The surface that this binder covers on the biotin carboxyl carrier protein of bacterial acetyl-CoA carboxylase has two parts. Near the target's N terminus, a helix and a strand offer hydrophobic side chains and backbone available for pairing. Toward the C terminus, strands and loops mix nonpolar patches with acidic residues. The binder is an 86-residue minibinder with three helices and two strands. Every structure and binding outcome described here is computed rather than measured.

Target sequence: MNEKYIQKLIRIVEESDIESLEVSSWGRKIRIIRRGSDTSDGHESEPVVMHHVTPSPVTVPPPTPAQTPPENAPNANPEVEDIGNLVPLKAPMVGTFYVAPAPDADPYVTPNQKIHVGQVVCIVEAMKLMNEIESEVNGRIAKILVQNAEPVEFGQTMFLIEPD

Starting binder sequence: GPSIYIPERDLERMAREFARVLGRLIRLFEEVGMDPRAVRRLRRFLNRVRNNPHAREFVMRYIQENDGEAGVQAGGIVVRIRLRIQ

Here is the predicted structure of the unmutated complex.
Amino acid sequence: MNEKYIQKLIRIVEESDIESLEVSSWGRKIRIIRRGSDTSDGHESEPVVMHHVTPSPVTVPPPTPAQTPPENAPNANPEVEDIGNLVPLKAPMVGTFYVAPAPDADPYVTPNQKIHVGQVVCIVEAMKLMNEIESEVNGRIAKILVQNAEPVEFGQTMFLIEPD
Amino acid sequence: GPSIYIPERDLERMAREFARVLGRLIRLFEEVGMDPRAVRRLRRFLNRVRNNPHAREFVMRYIQENDGEAGVQAGGIVVRIRLRIQ
């Protein structure tokens, strides 16, 4: 499996008009670089297909500061919002929020729009990766709290959703 | 801003190639049994890029801003593709 998988990745690169491909999963990273696209720094970039062995202890996010501070104190309020039945949709990472693909394009969602589980509501770009953010509930967009192209932090509420 | 300028015609070609490669990867990921939730998210993203002009424009702008590279993450799967600029 692993060898056949890597061979198929190589074939994809060879049959495509790309310079390189990197796939990460399960703590492994495989990077395939098309020969001849190297800018030779030392002019010896052998085609290096590495089993990139990330040590796979995914205990990476020990987060700590030892303790996640937030749950003990309800945050000092952002403005008083009556969020009774509303479900916050929070940023899963630090990045740049995009609710629309261009300044003059229609947004992915608008206030009062009905949405369903799996529907994309925005993109958060982080570390040069596009991350489509999907709704986890069926409901209606009550409020959009972030403007297009503005930064968000981990855990920052981006949308308030009135669930069905 | 981007380090280089990529003409729009080239961006369109690169976005198409990104989508084509991602489609092949998704088939491979299904074949080898990767996490089905992550694979479904990649497939939904690919379908949006193929069928929604605004999603394609976003990918084109992303490629421009990253000098020919595009990456996407779904769950525990990360894919990065560096497109040929010419």

Each trial makes one or two swaps in the binder and is compared with the working design, the best variant up to that point.

Trial 1 pairs Arg41His with Gln73Met, and predicted binding is about the same. Both positions keep their hydrogen bonds to the target backbone, at Glu132 and Met130 respectively. The new methionine lies against the target's Met93 and Asn131 instead of Leu129, with no net benefit for the pair. Neither swap is kept.

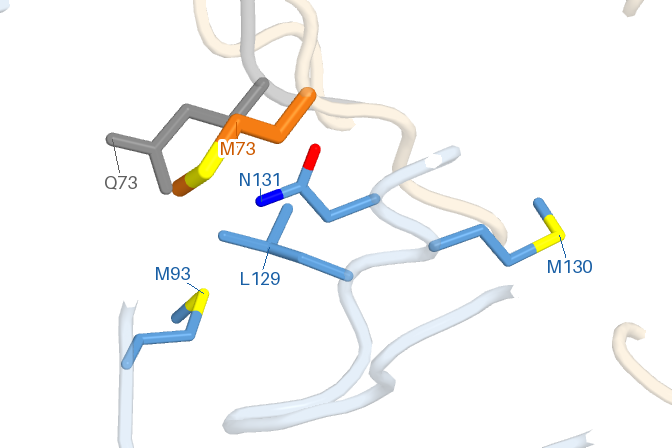
Gln73Met beside target Met93, Leu129, Met130 and Asn131, with the old side chain gray, the new one orange and target residues blue. Each close-up shows one of several predicted models, with close polar atoms joined by dashes; only those that persist from model to model count as bonds in the text.

Trial 2, Phe45Trp, is predicted to strengthen binding. In the binder's second helix, phenylalanine rests against target Met130 and Glu132. Tryptophan gives up the methionine contact but adds a hydrogen bond to Glu132, so its ring NH probably suits this acidic neighbor. Trp45 enters the working design.

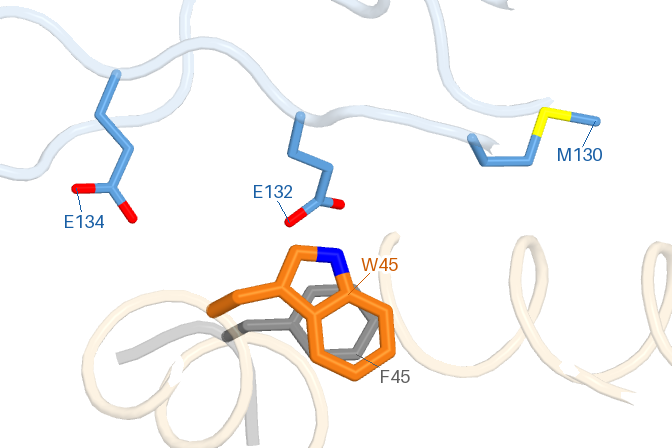
Phe45Trp with target Met130, Glu132 and Glu134.

Trial 3, Trp45His, is computed to be roughly neutral. Histidine also touches target Glu132 and hydrogen-bonds to it, which suggests that a donor on the ring matters more than ring size. Trp45 stays.

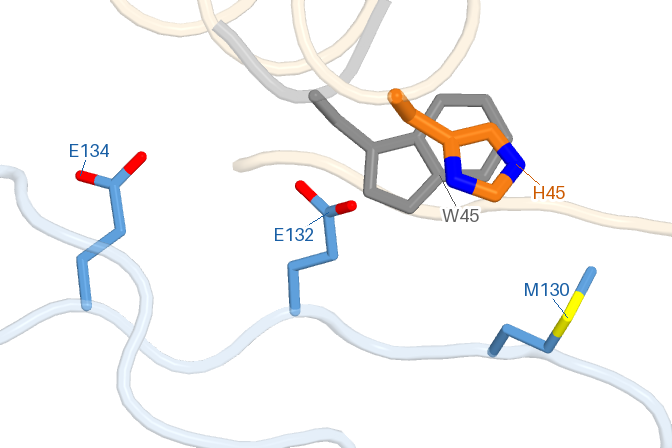
Trp45His with target Met130, Glu132 and Glu134.

Trial 4 combines Arg84Lys and Ile85His, leaving predicted binding essentially unchanged. In the binder's tail, position 84 trades a salt bridge with target Asp17 for a backbone hydrogen bond and no longer sits close to the positive target Arg34. Position 85 hardly engages the target in either form. Both swaps are dropped.

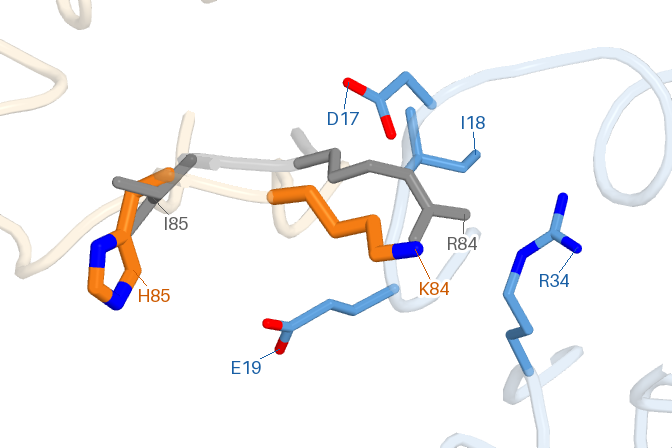
Arg84Lys and Ile85His with target Asp17, Ile18, Glu19 and Arg34.

Trial 5, Trp45Phe with Gly76Pro, gives a poorer predicted binder and is set aside. Phenylalanine returns to target Met130 but cannot hydrogen-bond to Glu132, while the loop proline meets target Trp26. Undoing trial 2 likely explains at least part of the decline; the proline's own effect is unknown.

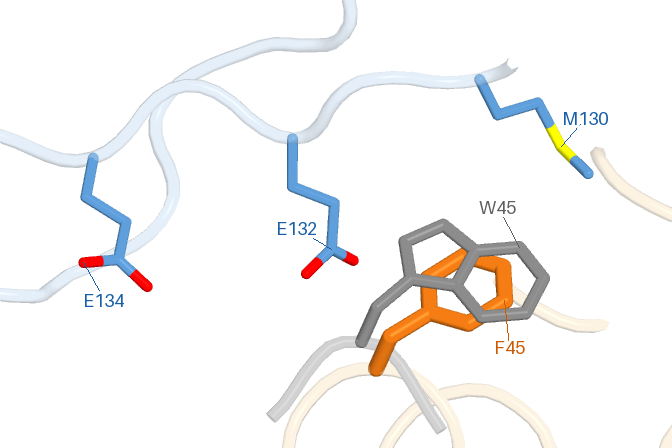
Trp45Phe with target Met130, Glu132 and Glu134.

In trial 6, Val21Tyr and Val78Ser together are computed to be unfavorable. Serine keeps the strand pairing with target Ser24 and adds a hydrogen bond to it. Tyrosine still touches target Ile18 and reaches Ser16 and the Asp17 backbone, but the binder's Arg13 and Glu17 lose their favorable contacts with that aspartate. The bulky ring may displace the first helix, or serine may support the strand less well. Both valines remain.

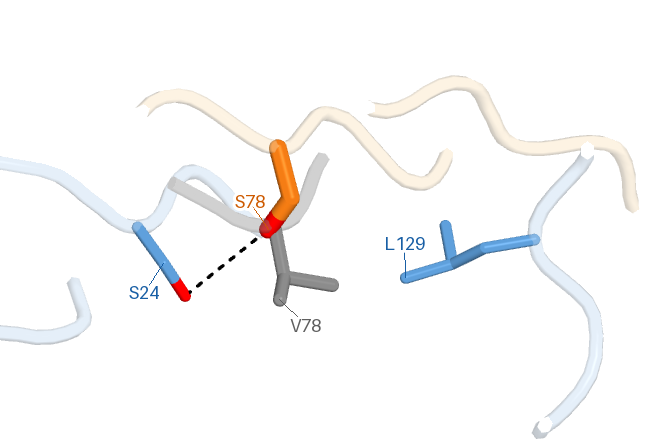
Val78Ser with target Ser24 and Leu129.

Trial 7 makes His54Val and Arg82His, with little change in predicted binding. Position 54 shifts from target Pro101 to Ala102 and Ala105. Position 82 pairs with target Glu19 and Ser20 through its backbone, which either residue can supply. The working design is unchanged.

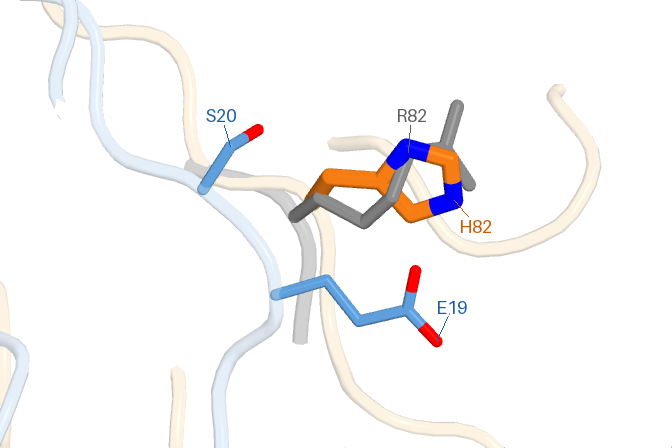
Arg82His with target Glu19 and Ser20.

Trial 8, Glu17Ile plus Leu28Phe, is predicted to weaken binding. Isoleucine loses the hydrogen bond to the backbone of target Asp17, while phenylalanine meets target Tyr5, Lys8 and Leu9 as leucine does. The binder's Arg20 and Phe29 also lose contacts, hinting that the first helix sits less well. Either swap could be responsible, and neither is retained.

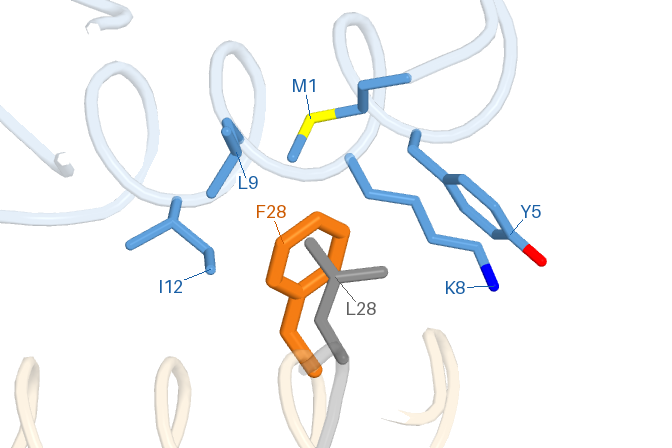
Leu28Phe with target Tyr5, Lys8, Leu9 and Ile12.

Trial 9 joins Tyr62His to Gly76Asn and yields a better predicted binder. In the third helix, histidine preserves tyrosine's contacts with target Lys128 and Met130, touches Leu129 and hydrogen-bonds to Glu125. Asparagine settles against target Trp26, where glycine only grazes the preceding serines. A compact polar ring plausibly suits the glutamate, although the credit cannot be divided. Both swaps are carried forward.

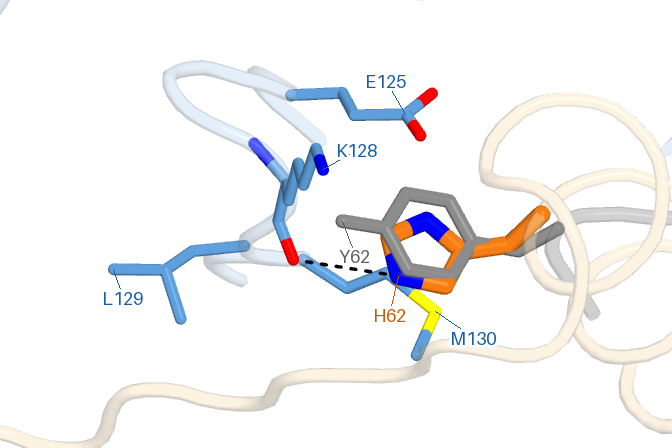
Tyr62His with target Glu125, Lys128, Leu129 and Met130.

Trial 10, Arg61Tyr, is computed to be unfavorable. Arginine forms a salt bridge with target Glu125, whereas tyrosine leans on target Tyr98 and hydrogen-bonds to it. The new contacts apparently fail to repay the lost charge pair, so Arg61 stays.

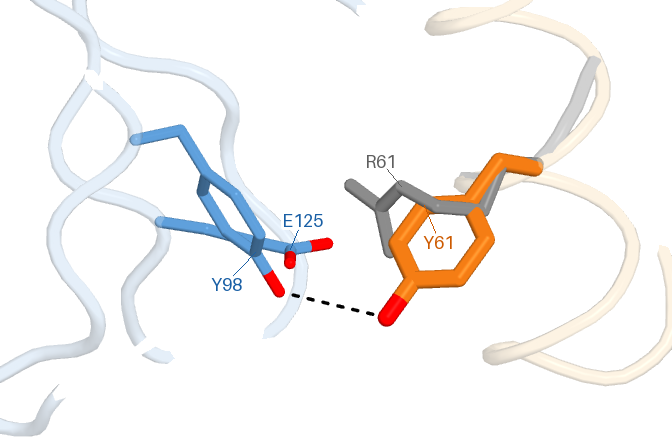
Arg61Tyr with target Tyr98 and Glu125.

With Arg82Gln in trial 11, predicted binding holds about level. Glutamine removes a positive charge near target Arg31 and maintains the backbone pairing with Glu19 and Ser20. That repulsion seems to cost little, and the swap is not adopted.

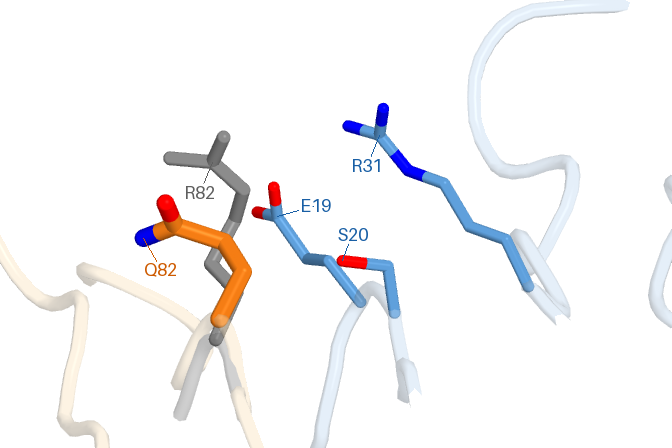
Arg82Gln with target Glu19, Ser20 and Arg31.

Trial 12 introduces Leu28Val and Arg41Tyr, a pair predicted to weaken binding. The shorter valine no longer reaches target Leu9, and tyrosine forfeits the salt bridge to target Glu134. The binder's Gln73 also loses its backbone bond with target Met130. Any of these losses could matter, and both swaps are discarded.

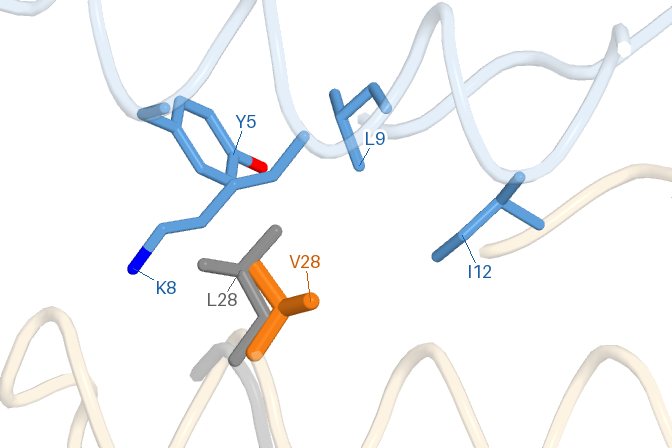
Leu28Val with target Tyr5, Lys8, Leu9 and Ile12.

Trial 13, Arg20Leu, makes no clear difference to predicted binding. Arginine hydrogen-bonds to target Ser16 and the Glu15 backbone, while leucine finds no lasting partner. Those bonds appear dispensable, perhaps because water competes for them. The working design keeps Arg20.

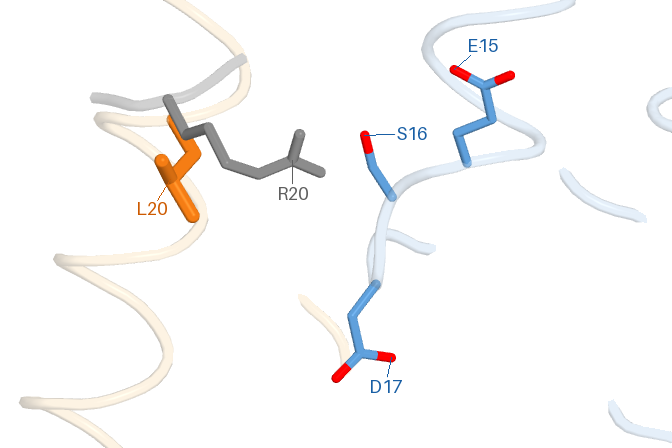
Arg20Leu with target Glu15, Ser16 and Asp17.

In trial 14, Arg61Met with Arg84Glu produces a poorer predicted binder. Methionine touches target Tyr98 but cannot form the salt bridge to Glu125, echoing trial 10. Glutamate gains a backbone bond to target Asp17 yet replaces charge attraction with repulsion, and the binder's Arg13 loses its bridge there too. Both charge changes are plausible causes, and neither is kept.

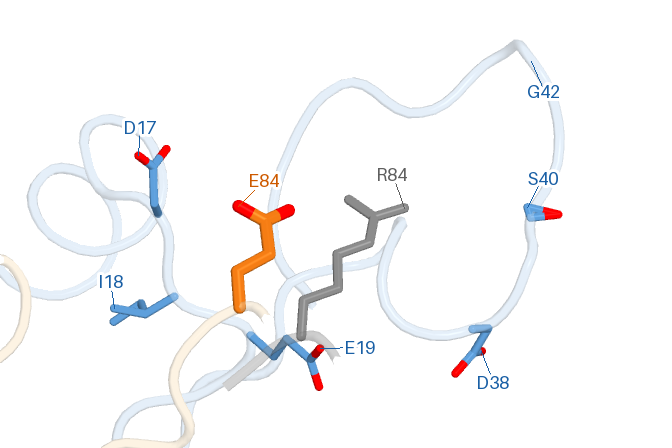
Arg84Glu with target Asp17, Ile18 and Glu19.

Trial 15, Ala55Met with Arg82Asn, is computed to be favorable. Alanine scarcely reaches target Pro101, whereas the longer methionine rests against it. Asparagine retains the strand pairing and removes the charge near target Arg31, and elsewhere the binder's Arg44 gains a salt bridge to target Glu134. Since glutamine at 82 behaves similarly without benefit, methionine is the likelier contributor, though it is not tested alone. Both join the working design.

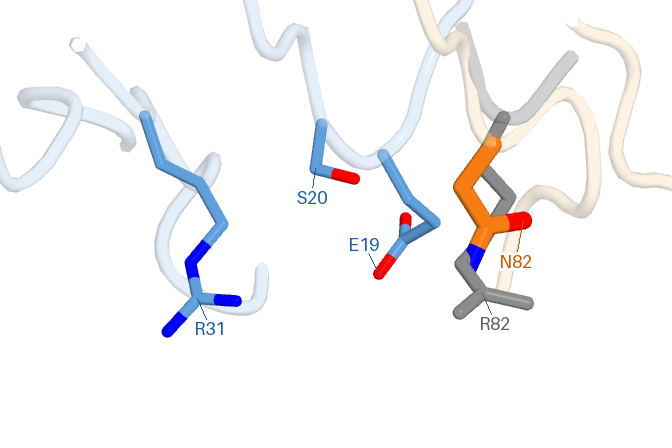
Arg82Asn with target Glu19, Ser20 and Arg31.

Trial 16 combines Arg61Lys and His62Met and is predicted to weaken binding greatly. Lysine, although positive, does not reproduce the salt bridge to target Glu125. Methionine stays against target Leu129 and Met130 but loses the hydrogen bonds to Glu125 and the Lys128 backbone. The binder's Phe18 and Val59 also come away from target Met130. Removing both partners of Glu125 at once may explain the size of the drop. Arg61 and His62 remain.

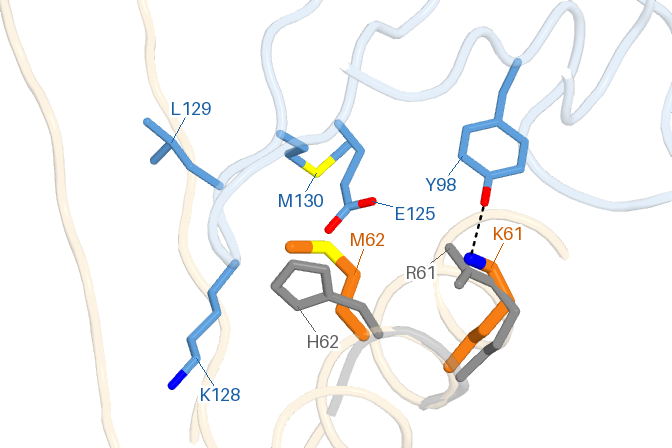
His62Met and Arg61Lys with target Tyr98, Glu125, Lys128, Leu129 and Met130.

Trial 17, Glu31Leu, is computed to be about neutral. A salt bridge with target Lys8 gives way to a glancing contact, suggesting that this charge pair contributes little. Glu31 is retained.

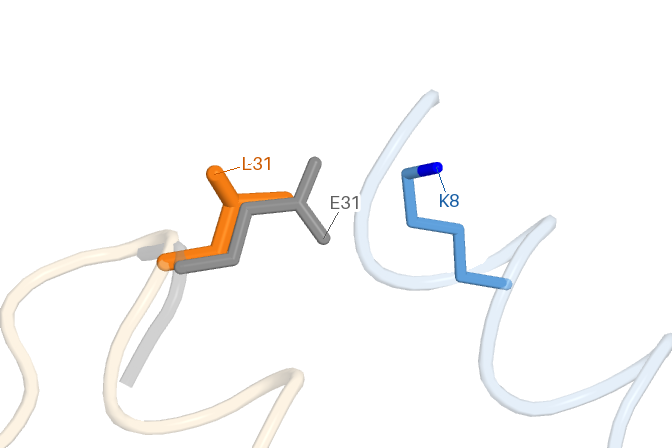
Glu31Leu with target Lys8.

The best design overall comes from trial 15 and is a far better predicted binder than the start, with a confidently modelled interface. It carries Phe45Trp, Ala55Met, Tyr62His, Gly76Asn and Arg82Asn.

Final binder sequence: GPSIYIPERDLERMAREFARVLGRLIRLFEEVGMDPRAVRRLRRWLNRVRNNPHMREFVMRHIQENDGEAGVQAGNIVVRINLRIQ

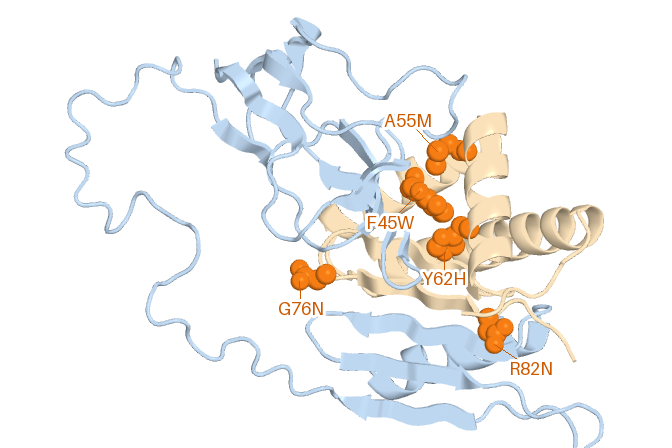
The whole final complex, with the target pale blue, the binder pale orange and side chains that differ from the start as orange spheres.

On the target's C-terminal surface, the predictions favor polar partners for the glutamates: binder Arg61 and His62 facing target Glu125, and tryptophan or histidine at binder position 45 beside target Glu132. The Trp45 hydrogen bond is absent from the final model, so the reason for that preference is tentative. Nonpolar packing accompanies these contacts, with binder Met55 and Phe58 against target Pro101.

On the N-terminal surface, the favored designs place binder Val21, Leu25, Leu28 and Phe29 against hydrophobic target residues, set Asn76 on target Trp26, and pair the backbone of binder positions 78, 80 and 82 with the target strand. Binder positions 20, 31 and 82 tolerate the replacements tried. The predictions argue most strongly against leaving target Glu125 without its partners. With less certainty, because the swaps come in pairs, they also disfavor a binder with a larger or smaller residue at 28, a bulky ring at 21, or a negative charge at 84 beside target Asp17.